The target is the flagellar motor switch protein FliG C-terminal domain-containing protein from Magnetococcales.

Target sequence: MEGCGTDFRCGSRLCQWYGDLRGSTVTIKKTAAILSLLAAEKGMRLLAYVDEQDEALAQQLRNEMVLFNDLMLVDERGLQNLLRETDTSLWVVALKGADWPLVERILDHLSPRAADSLREEMVAIGAVHRQRVQAARQSILQTALALQARGRLWFRGKGRDNAVIY

Starting binder sequence: SDELEEAARFFLRNLIKLQREFRRNGGDPEEFNKAVEETLDEFLEVFERFLAEDAEDDDDDDDDFVPN

Modelled complex:
Amino acid sequence: MEGCGTDFRCGSRLCQWYGDLRGSTVTIKKTAAILSLLAAEKGMRLLAYVDEQDEALAQQLRNEMVLFNDLMLVDERGLQNLLRETDTSLWVVALKGADWPLVERILDHLSPRAADSLREEMVAIGAVHRQRVQAARQSILQTALALQARGRLWFRGKGRDNAVIY
Amino acid sequence: SDELEEAARFFLRNLIKLQREFRRNGGDPEEFNKAVEETLDEFLEVFERFLAEDAEDDDDDDDDFVPN
């Protein structure tokens, strides 16, 4: 039987079918990354569309999607890596309108001088066009996803923390 | 607006169709993954173009200032 040669964990024809869906994991992760980089409302509308057509696919995508507020779930070292690779000016814009706990988390990971500067700049910039906020958040999420791909950042409850258990 | 959202919707529709066809008919998992990757590559060209262009964007003047 030539059809069973690609799966090493199950070996049955039913497991090969499930293995084929599971073999799409790279595609699911790439699709979820794309949805994560859209504005949150657009990503959620597209996810609702998928949910209407294929609930299991939608759940897989939902589990892998990263929203800006999911930065609350990033490991401490990963967050430090993210802050090192992103300009503070990006955060001034990205944090406008963000949930207060996330704002505090970011400030707590900056030096006191940088945190004071960030607070001052957020006030000084005033109201900011929503598209600028969304572009800044996209840039930060691109960096976070790139760090995740390199193993330098992980999200609690998504992906890698579930895979490493001894 | 949202050529980007529409492009993403077309990609998702194609992904759903491919997955549904593969689930119904069976097939070579490598062929399925290749078809999805080709569809994704086409979408990524559009997506990257819009990211580069829309970083400057405008037209959302109306409902859209985020307050302090």
């Amino acid at each position: 039987m030539e059809g069973c040669g690609t799966d090493f964990r199950c070996g049955s024809r039913l497991c090969q079918w499930y293995g084929d869906l599971r073999g799409s994991t790279v595609t699911i992760k790439k699709t979820a990354a794309i949805l994560s980089l859209l504005a949150a409302e657009k990503g959620m509308r597209l996810l609702a569309y998928v949910d209407e057509q294929d609930e299991a696919l939608a759940q897989q995508l939902r589990n892998e999607m990263v929203l800006f507020n999911d930065l609350m779930l990033v490991d401490e070292r990963g967050l430090q890596n993210l802050l090192r690779e992103t300009d503070t000016s990006l955060w001034v814009v990205a944090l406008k309108g963000a949930d207060w706990p996330l704002v505090e988390r970011i400030l707590d990971h900056l030096s006191p001088r940088a945190a004071d500067s960030l607070r001052e700049e957020m006030v000084a910039i005033g109201a900011v066009h929503r598209q600028r906020v969304q572009a800044a958040r996209q840039s930060i999420l691109q960096t976070a996803l790139a760090l995740q791909a390199r193993g330098r950042l992980w999200f609690r409850g998504k992906g890698r923390d579930n895979a490493v258990i001894y | 607006s949202d050529e980007l959202e529409e492009a993403a919707r077309f990609f998702l529709r194609n992904l759903i169709k491919l997955q549904r066809e593969f689930r119904r008919n069976g097939g070579d998992p490598e062929e399925f993954n290749k078809a999805v990757e080709e569809t994704l590559d086409e979408f990524l060209e559009v997506f990257e173009r819009f990211l580069a262009e829309d970083a400057e964007d405008d037209d959302d003047d109306d409902d859209d200032f985020v307050p302090n």

All structures and effects on binding described here were computed by a prediction model rather than measured.

In round one, the binder's aspartate 2 was changed to lysine and phenylalanine 32 to tyrosine, and the model expected binding to fall. Asp2, in the first helix, had formed a salt bridge with target Lys42, which a lysine would tend to repel. Phe32, in the second helix, had only grazed target Ser24. The variant could not be placed reliably, and the starting design remained the parent sequence.

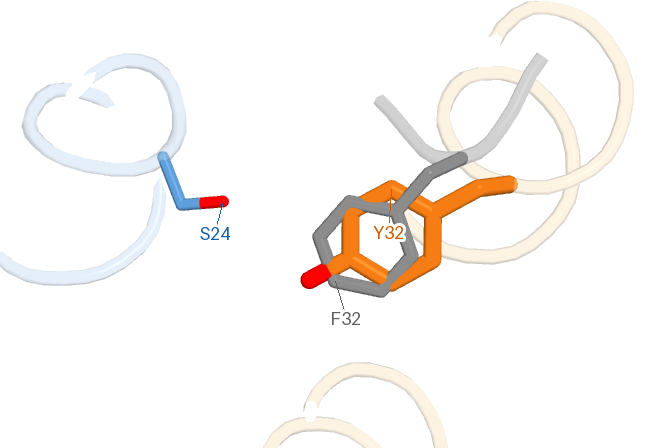
Phenylalanine 32 to tyrosine, overlaid on the parent's pose near target Ser24, with the old side chain gray, the new one orange and the target blue. Here and below, any dashes link polar atoms that lie close in one sampled model; the text counts only contacts that most of the models share.

From what the model said, changing phenylalanine 47 to glutamine and aspartate 61 to threonine likely diminished binding. Phe47 had rested against target Ile34 and Leu37, a nonpolar surface poorly suited to an amide, while Asp61, in the binder's tail, had no lasting contact. No dependable pose emerged.

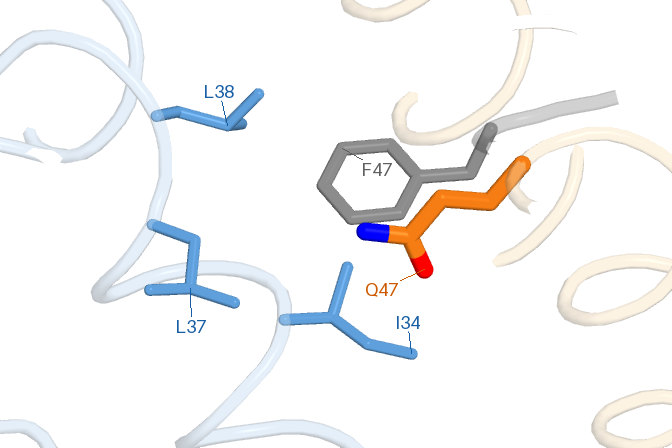
Phenylalanine 47 to glutamine, with target Ile34, Leu37 and Leu38.

Aspartate 2 to glutamate, with aspartate 60 to serine, was evaluated next, and the prediction was unfavorable. Glutamate retained the charge that had paired with target Lys42, and Asp60 had merely brushed target Gln131. The old contacts did not explain why the pose became uncertain.

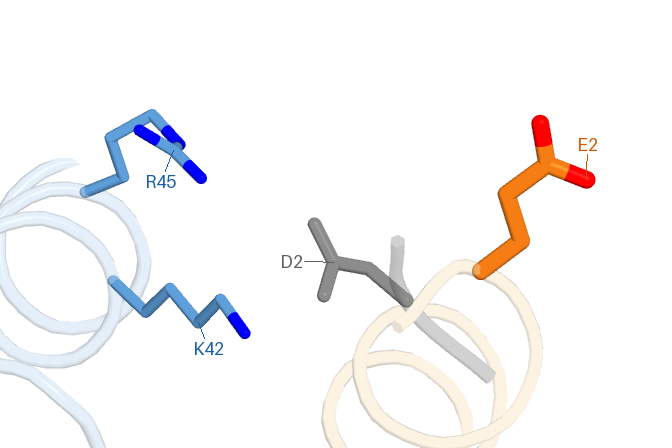
Aspartate 2 to glutamate, overlaid on the parent's pose near target Lys42 and Arg45.

As for aspartate 2 to asparagine and leucine 44 to valine, the modelled binder ended up binding worse, with no clear pose. Asparagine lacked the charge for target Lys42, and valine may have been too short to reach target Ile34 as Leu44 had. Charge alone could not account for all three results at position 2, since glutamate had also lost.

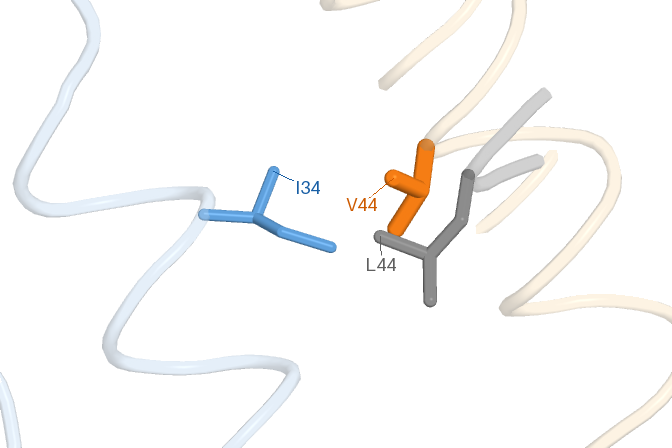
Leucine 44 to valine, with target Ile34.

Predicted affinity following leucine 40 to methionine and aspartate 58 to proline turned out far higher. Leu40, in the second helix, had lain against target Lys30; the longer, flexible methionine reached Ile34 as well. Position 58 had no stable contact before or after, although proline may have stiffened the tail. The pose also shifted, and neither change could be credited alone. Both entered the parent sequence.

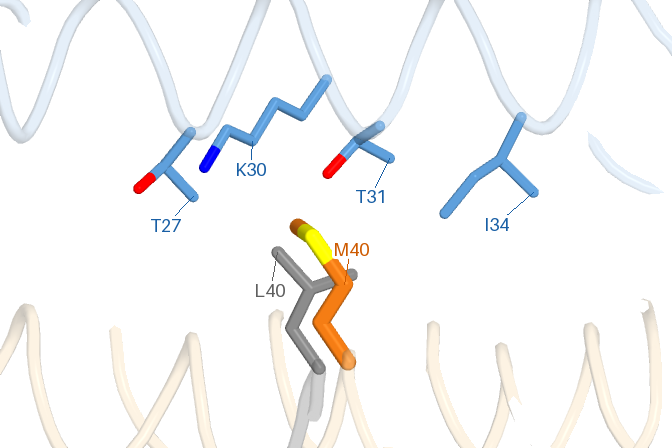
Leucine 40 to methionine, with target Thr27, Lys30, Thr31 and Ile34.

For leucine 12 to methionine and arginine 13 to glutamate, the model expected binding to fall sharply. Leu12, in the first helix, had nestled against target Leu46 and Val50, whereas Arg13 only skimmed Tyr49. The variant had no reliable placement. Methionine preserved nonpolar character, so a poorer shape or the neighboring charge reversal may have been responsible.

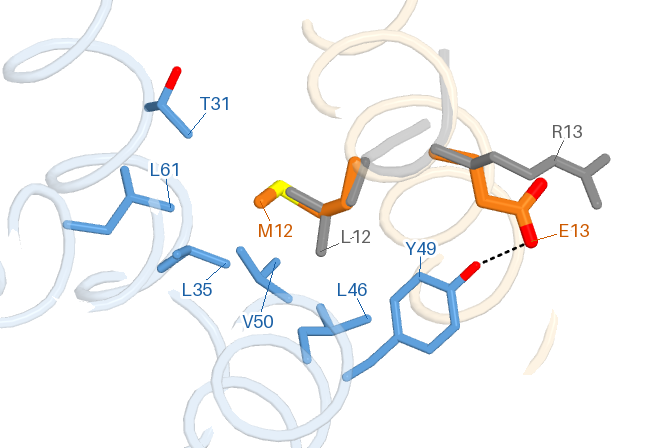
Leucine 12 to methionine and arginine 13 to glutamate, with target Leu46, Tyr49 and Val50.

By the model's account, leucine 4 to isoleucine with phenylalanine 47 to glutamine likely diminished binding greatly, leaving the pose unresolved. Leu4 had touched target Leu38, and Phe47 in this parent covered Leu37 and Leu38. Glutamine 47 had now lost alongside two different changes, suggesting that this patch preferred a hydrophobic partner.

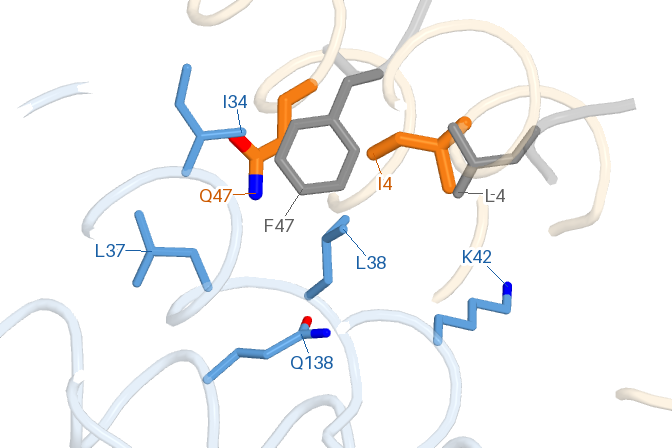
Phenylalanine 47 to glutamine and leucine 4 to isoleucine, with target Ile34, Leu37 and Leu38.

Leucine 15 to methionine, with glutamine 19 to tyrosine, received a favorable prediction. Both original residues had leaned on target Leu57. Met15 instead met target Ile28 and Thr31, while Tyr19 packed against Asp54 and Leu57 and hydrogen-bonded to Gln60, a setting suited to a ring with a polar tip. Elsewhere, binder Leu12 gained contact with target Tyr49, and binder Asn33 a hydrogen bond to target Thr27. Both changes were carried forward.

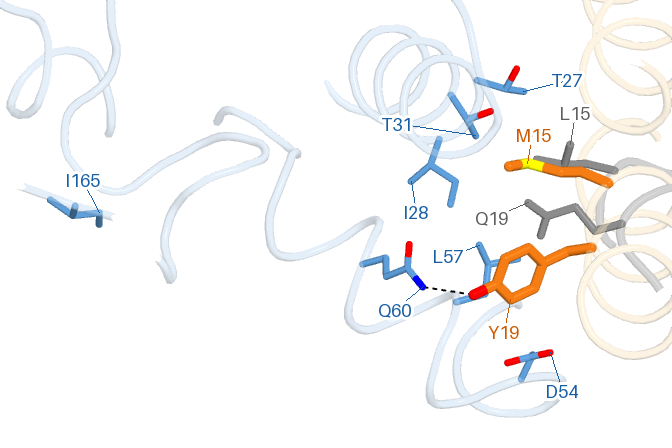
Glutamine 19 to tyrosine and leucine 15 to methionine, with target Ile28, Thr31, Asp54, Leu57 and Gln60.

With phenylalanine 11 to tyrosine and phenylalanine 50 to tyrosine, the binder was predicted to bind better. Tyr11 kept the ring's packing on target Thr31 and added a hydrogen bond to it, a plausible though unisolated source of the gain. Position 50 made no persistent contact in either form. Binder Asp64 gained packing on target Arg130, while binder Glu37 lost its salt bridge to target Lys30 and Met40 its contact with target Ile34. Both tyrosines joined the parent sequence.

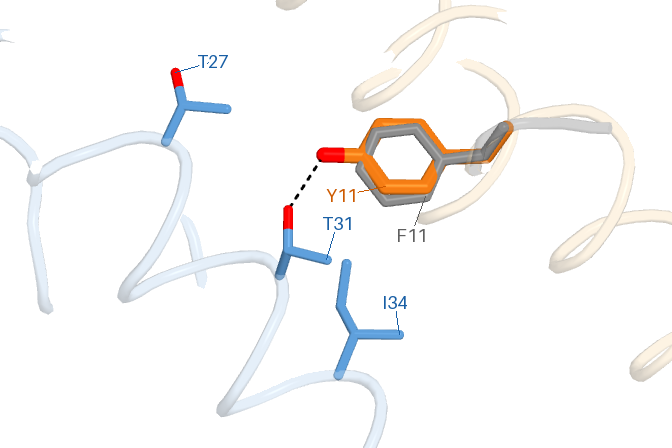
Phenylalanine 11 to tyrosine, with target Thr27, Thr31 and Ile34.

Computed affinity after glutamate 5 to arginine and leucine 12 to arginine was far lower, and no trustworthy pose was found. Glu5 had paired with target Arg45 and touched Leu46, so arginine there invited repulsion. The other arginine brought charge to the hydrophobic site that Leu12 had filled among target Leu46, Tyr49 and Val50.

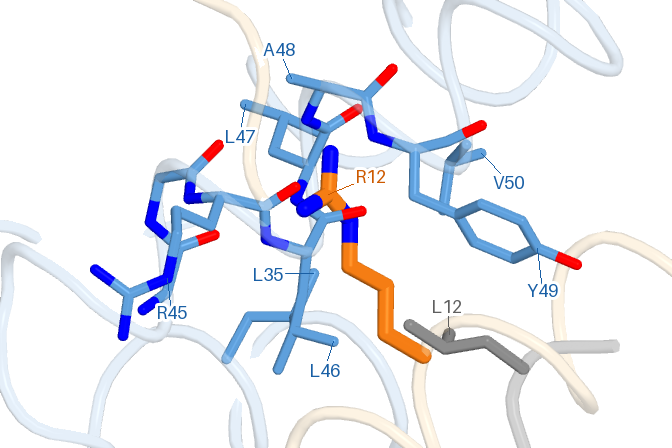
Leucine 12 to arginine, overlaid on the parent's pose near target Leu46, Tyr49 and Val50.

For tyrosine 11 to aspartate and asparagine 68 to tyrosine, the model expected a steep fall in binding. Aspartate removed the ring that had packed on and hydrogen-bonded to target Thr31. At the tail's end, a bulky ring replaced an asparagine that had hydrogen-bonded to target Lys96 and touched Gly126. Either could have contributed to the uncertain pose.

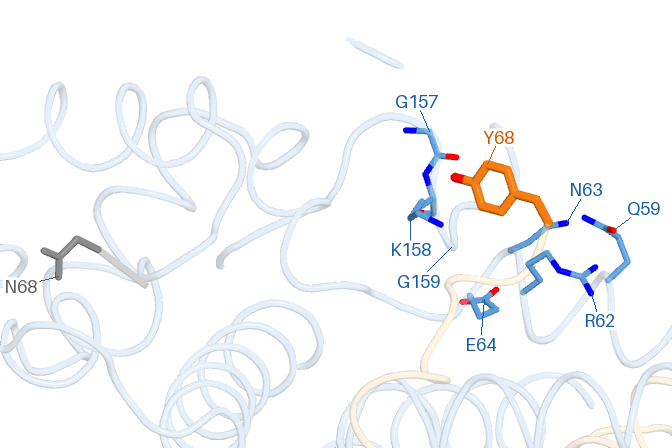
Asparagine 68 to tyrosine, overlaid on the parent's pose, with target residues including Gln59, Arg62, Asn63 and Lys158.

According to the model, aspartate 60 to glutamate with phenylalanine 65 to tyrosine likely had little effect on binding. Position 60 gave up its marginal contact with target Gln131. Tyr65 preserved the packing on target Ala127, Val128 and His129 and added a hydrogen bond to His129, perhaps of little value because water competes for such bonds. The parent sequence was retained.

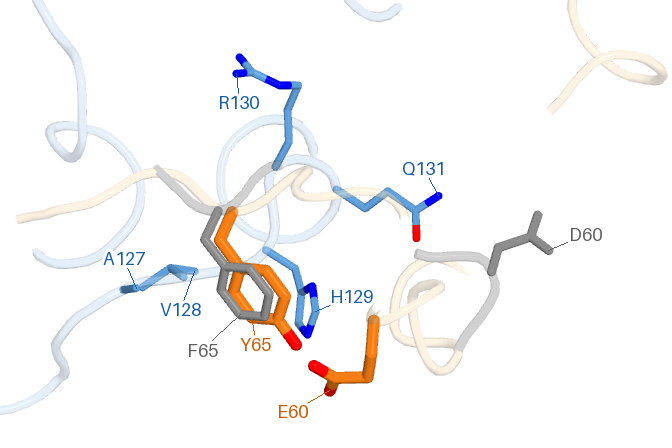
Phenylalanine 65 to tyrosine and aspartate 60 to glutamate, with target Ala127, Val128, His129 and Gln131.

Leucine 12 to asparagine was evaluated with aspartate 62 to threonine, and the prediction was strongly unfavorable, with no settled pose. Asp62 had scarcely reached target His129. The likelier cause was the small polar amide at position 12, a poor match for target Leu46, Tyr49 and Val50.

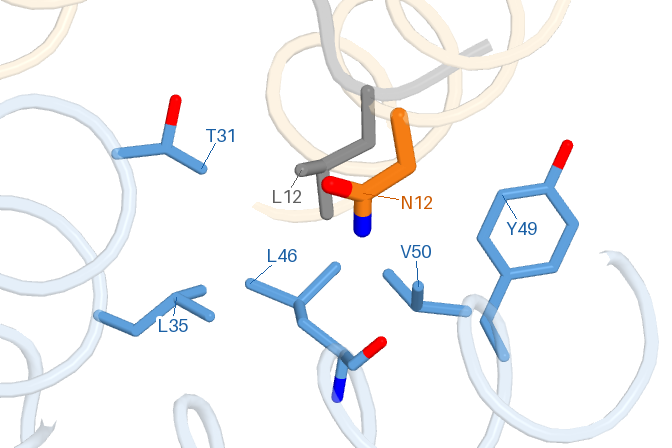
Leucine 12 to asparagine, overlaid on the parent's pose near target Leu46, Tyr49 and Val50.

As for tyrosine 19 to leucine and phenylalanine 32 to leucine, the modelled binder ended up binding worse. Leu19 still touched target Leu57 but could not hydrogen-bond to Gln60, and Leu32 lost the ring's contact with target Thr27. The pose shifted, restoring binder Met40 to target Ile34 but separating binder Met15, Phe22 and Pro29 from target Leu57, Ser24 and Gly23, respectively. The smaller side chains probably supported this end of the helices less well.

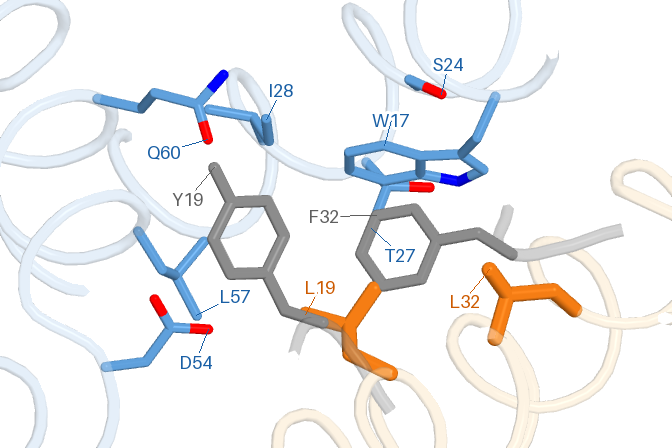
Tyrosine 19 to leucine and phenylalanine 32 to leucine, with target Ser24, Thr27, Leu57 and Gln60.

Predicted affinity following glutamate 5 to asparagine and phenylalanine 22 to asparagine came out lower. Shorter and neutral, Asn5 kept neither the salt bridge to target Arg45 nor the contact with Leu46. Asn22 left target Ser24 and only grazed Tyr166. In the shifted pose, other binder residues also met target Tyr166, but this apparently did not offset the losses, which included binder Arg9 on target Leu46 and Met15 on target Thr31.

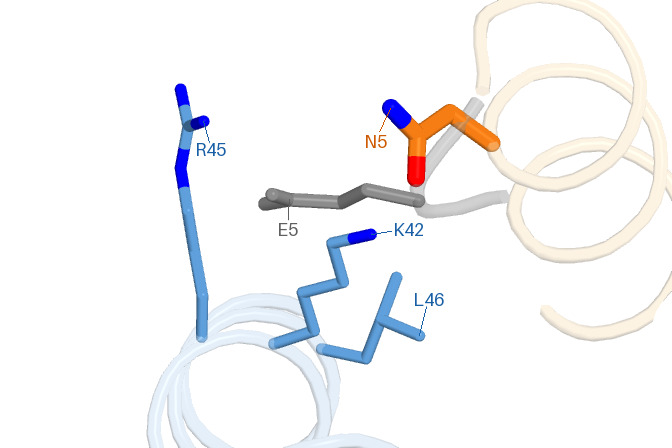
Glutamate 5 to asparagine, with target Lys42, Arg45 and Leu46.

For leucine 12 to phenylalanine and phenylalanine 32 to aspartate, the model expected binding to drop sharply and could not place the binder with confidence. The ring may have fitted poorly among target Leu46, Tyr49 and Val50, while aspartate removed the aromatic surface that had met target Thr27. All four replacements of Leu12 had lost heavily, suggesting a need for both its shape and its hydrophobicity, though each had a companion change.

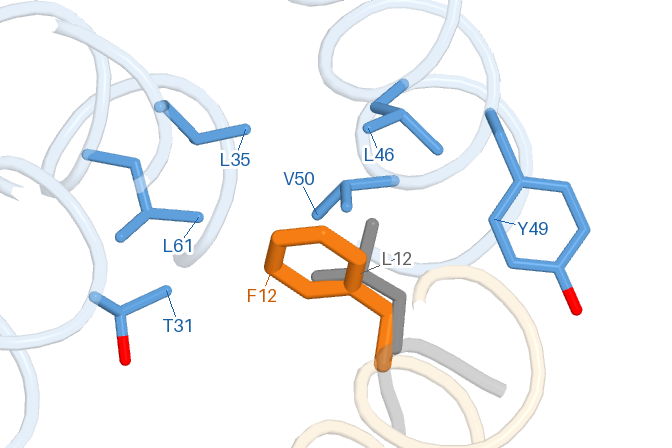
Leucine 12 to phenylalanine, with target Leu46, Tyr49 and Val50.

The best design was the parent sequence established in round nine, predicted to bind far better than the start and with a confidently modelled interface. It carried Tyr11, Met15, Tyr19, Met40, Tyr50 and Pro58.

Final binder sequence: SDELEEAARFYLRNMIKLYREFRRNGGDPEEFNKAVEETMDEFLEVFERYLAEDAEDPDDDDDDFVPN

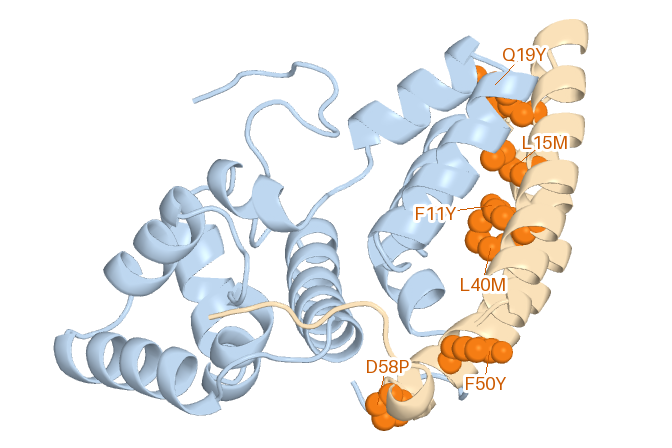
The whole final complex, with the target pale blue, the binder pale orange and the changed side chains as orange spheres.

The predictions favored a hydrophobic center with polar partners around it. On the binder's first helix, that meant leucine at 12 against target Leu46, Tyr49 and Val50, methionine at 15 against Thr27, Thr31 and Leu57, and tyrosines at 11 and 19 to hydrogen-bond with target Thr31 and Gln60. Binder Glu5 and Arg23 supplied complementary charges for target Arg45 and Asp54.

On the second helix, the favored design set Met40 against target Lys30, and Phe43, Leu44 and Phe47 over the patch formed by target Ile34, Leu37 and Leu38. In the tail, binder Asp64 and Val66 made backbone hydrogen bonds to target Arg130 and Val128, and either phenylalanine or tyrosine served at 65. With the caution that every change came in a pair, the predictions argued against replacing the binder's Leu12 or Asp2, putting a polar residue at 47, removing the negative charge at 5, or giving up the aromatic rings at 11, 19, 22 and 32.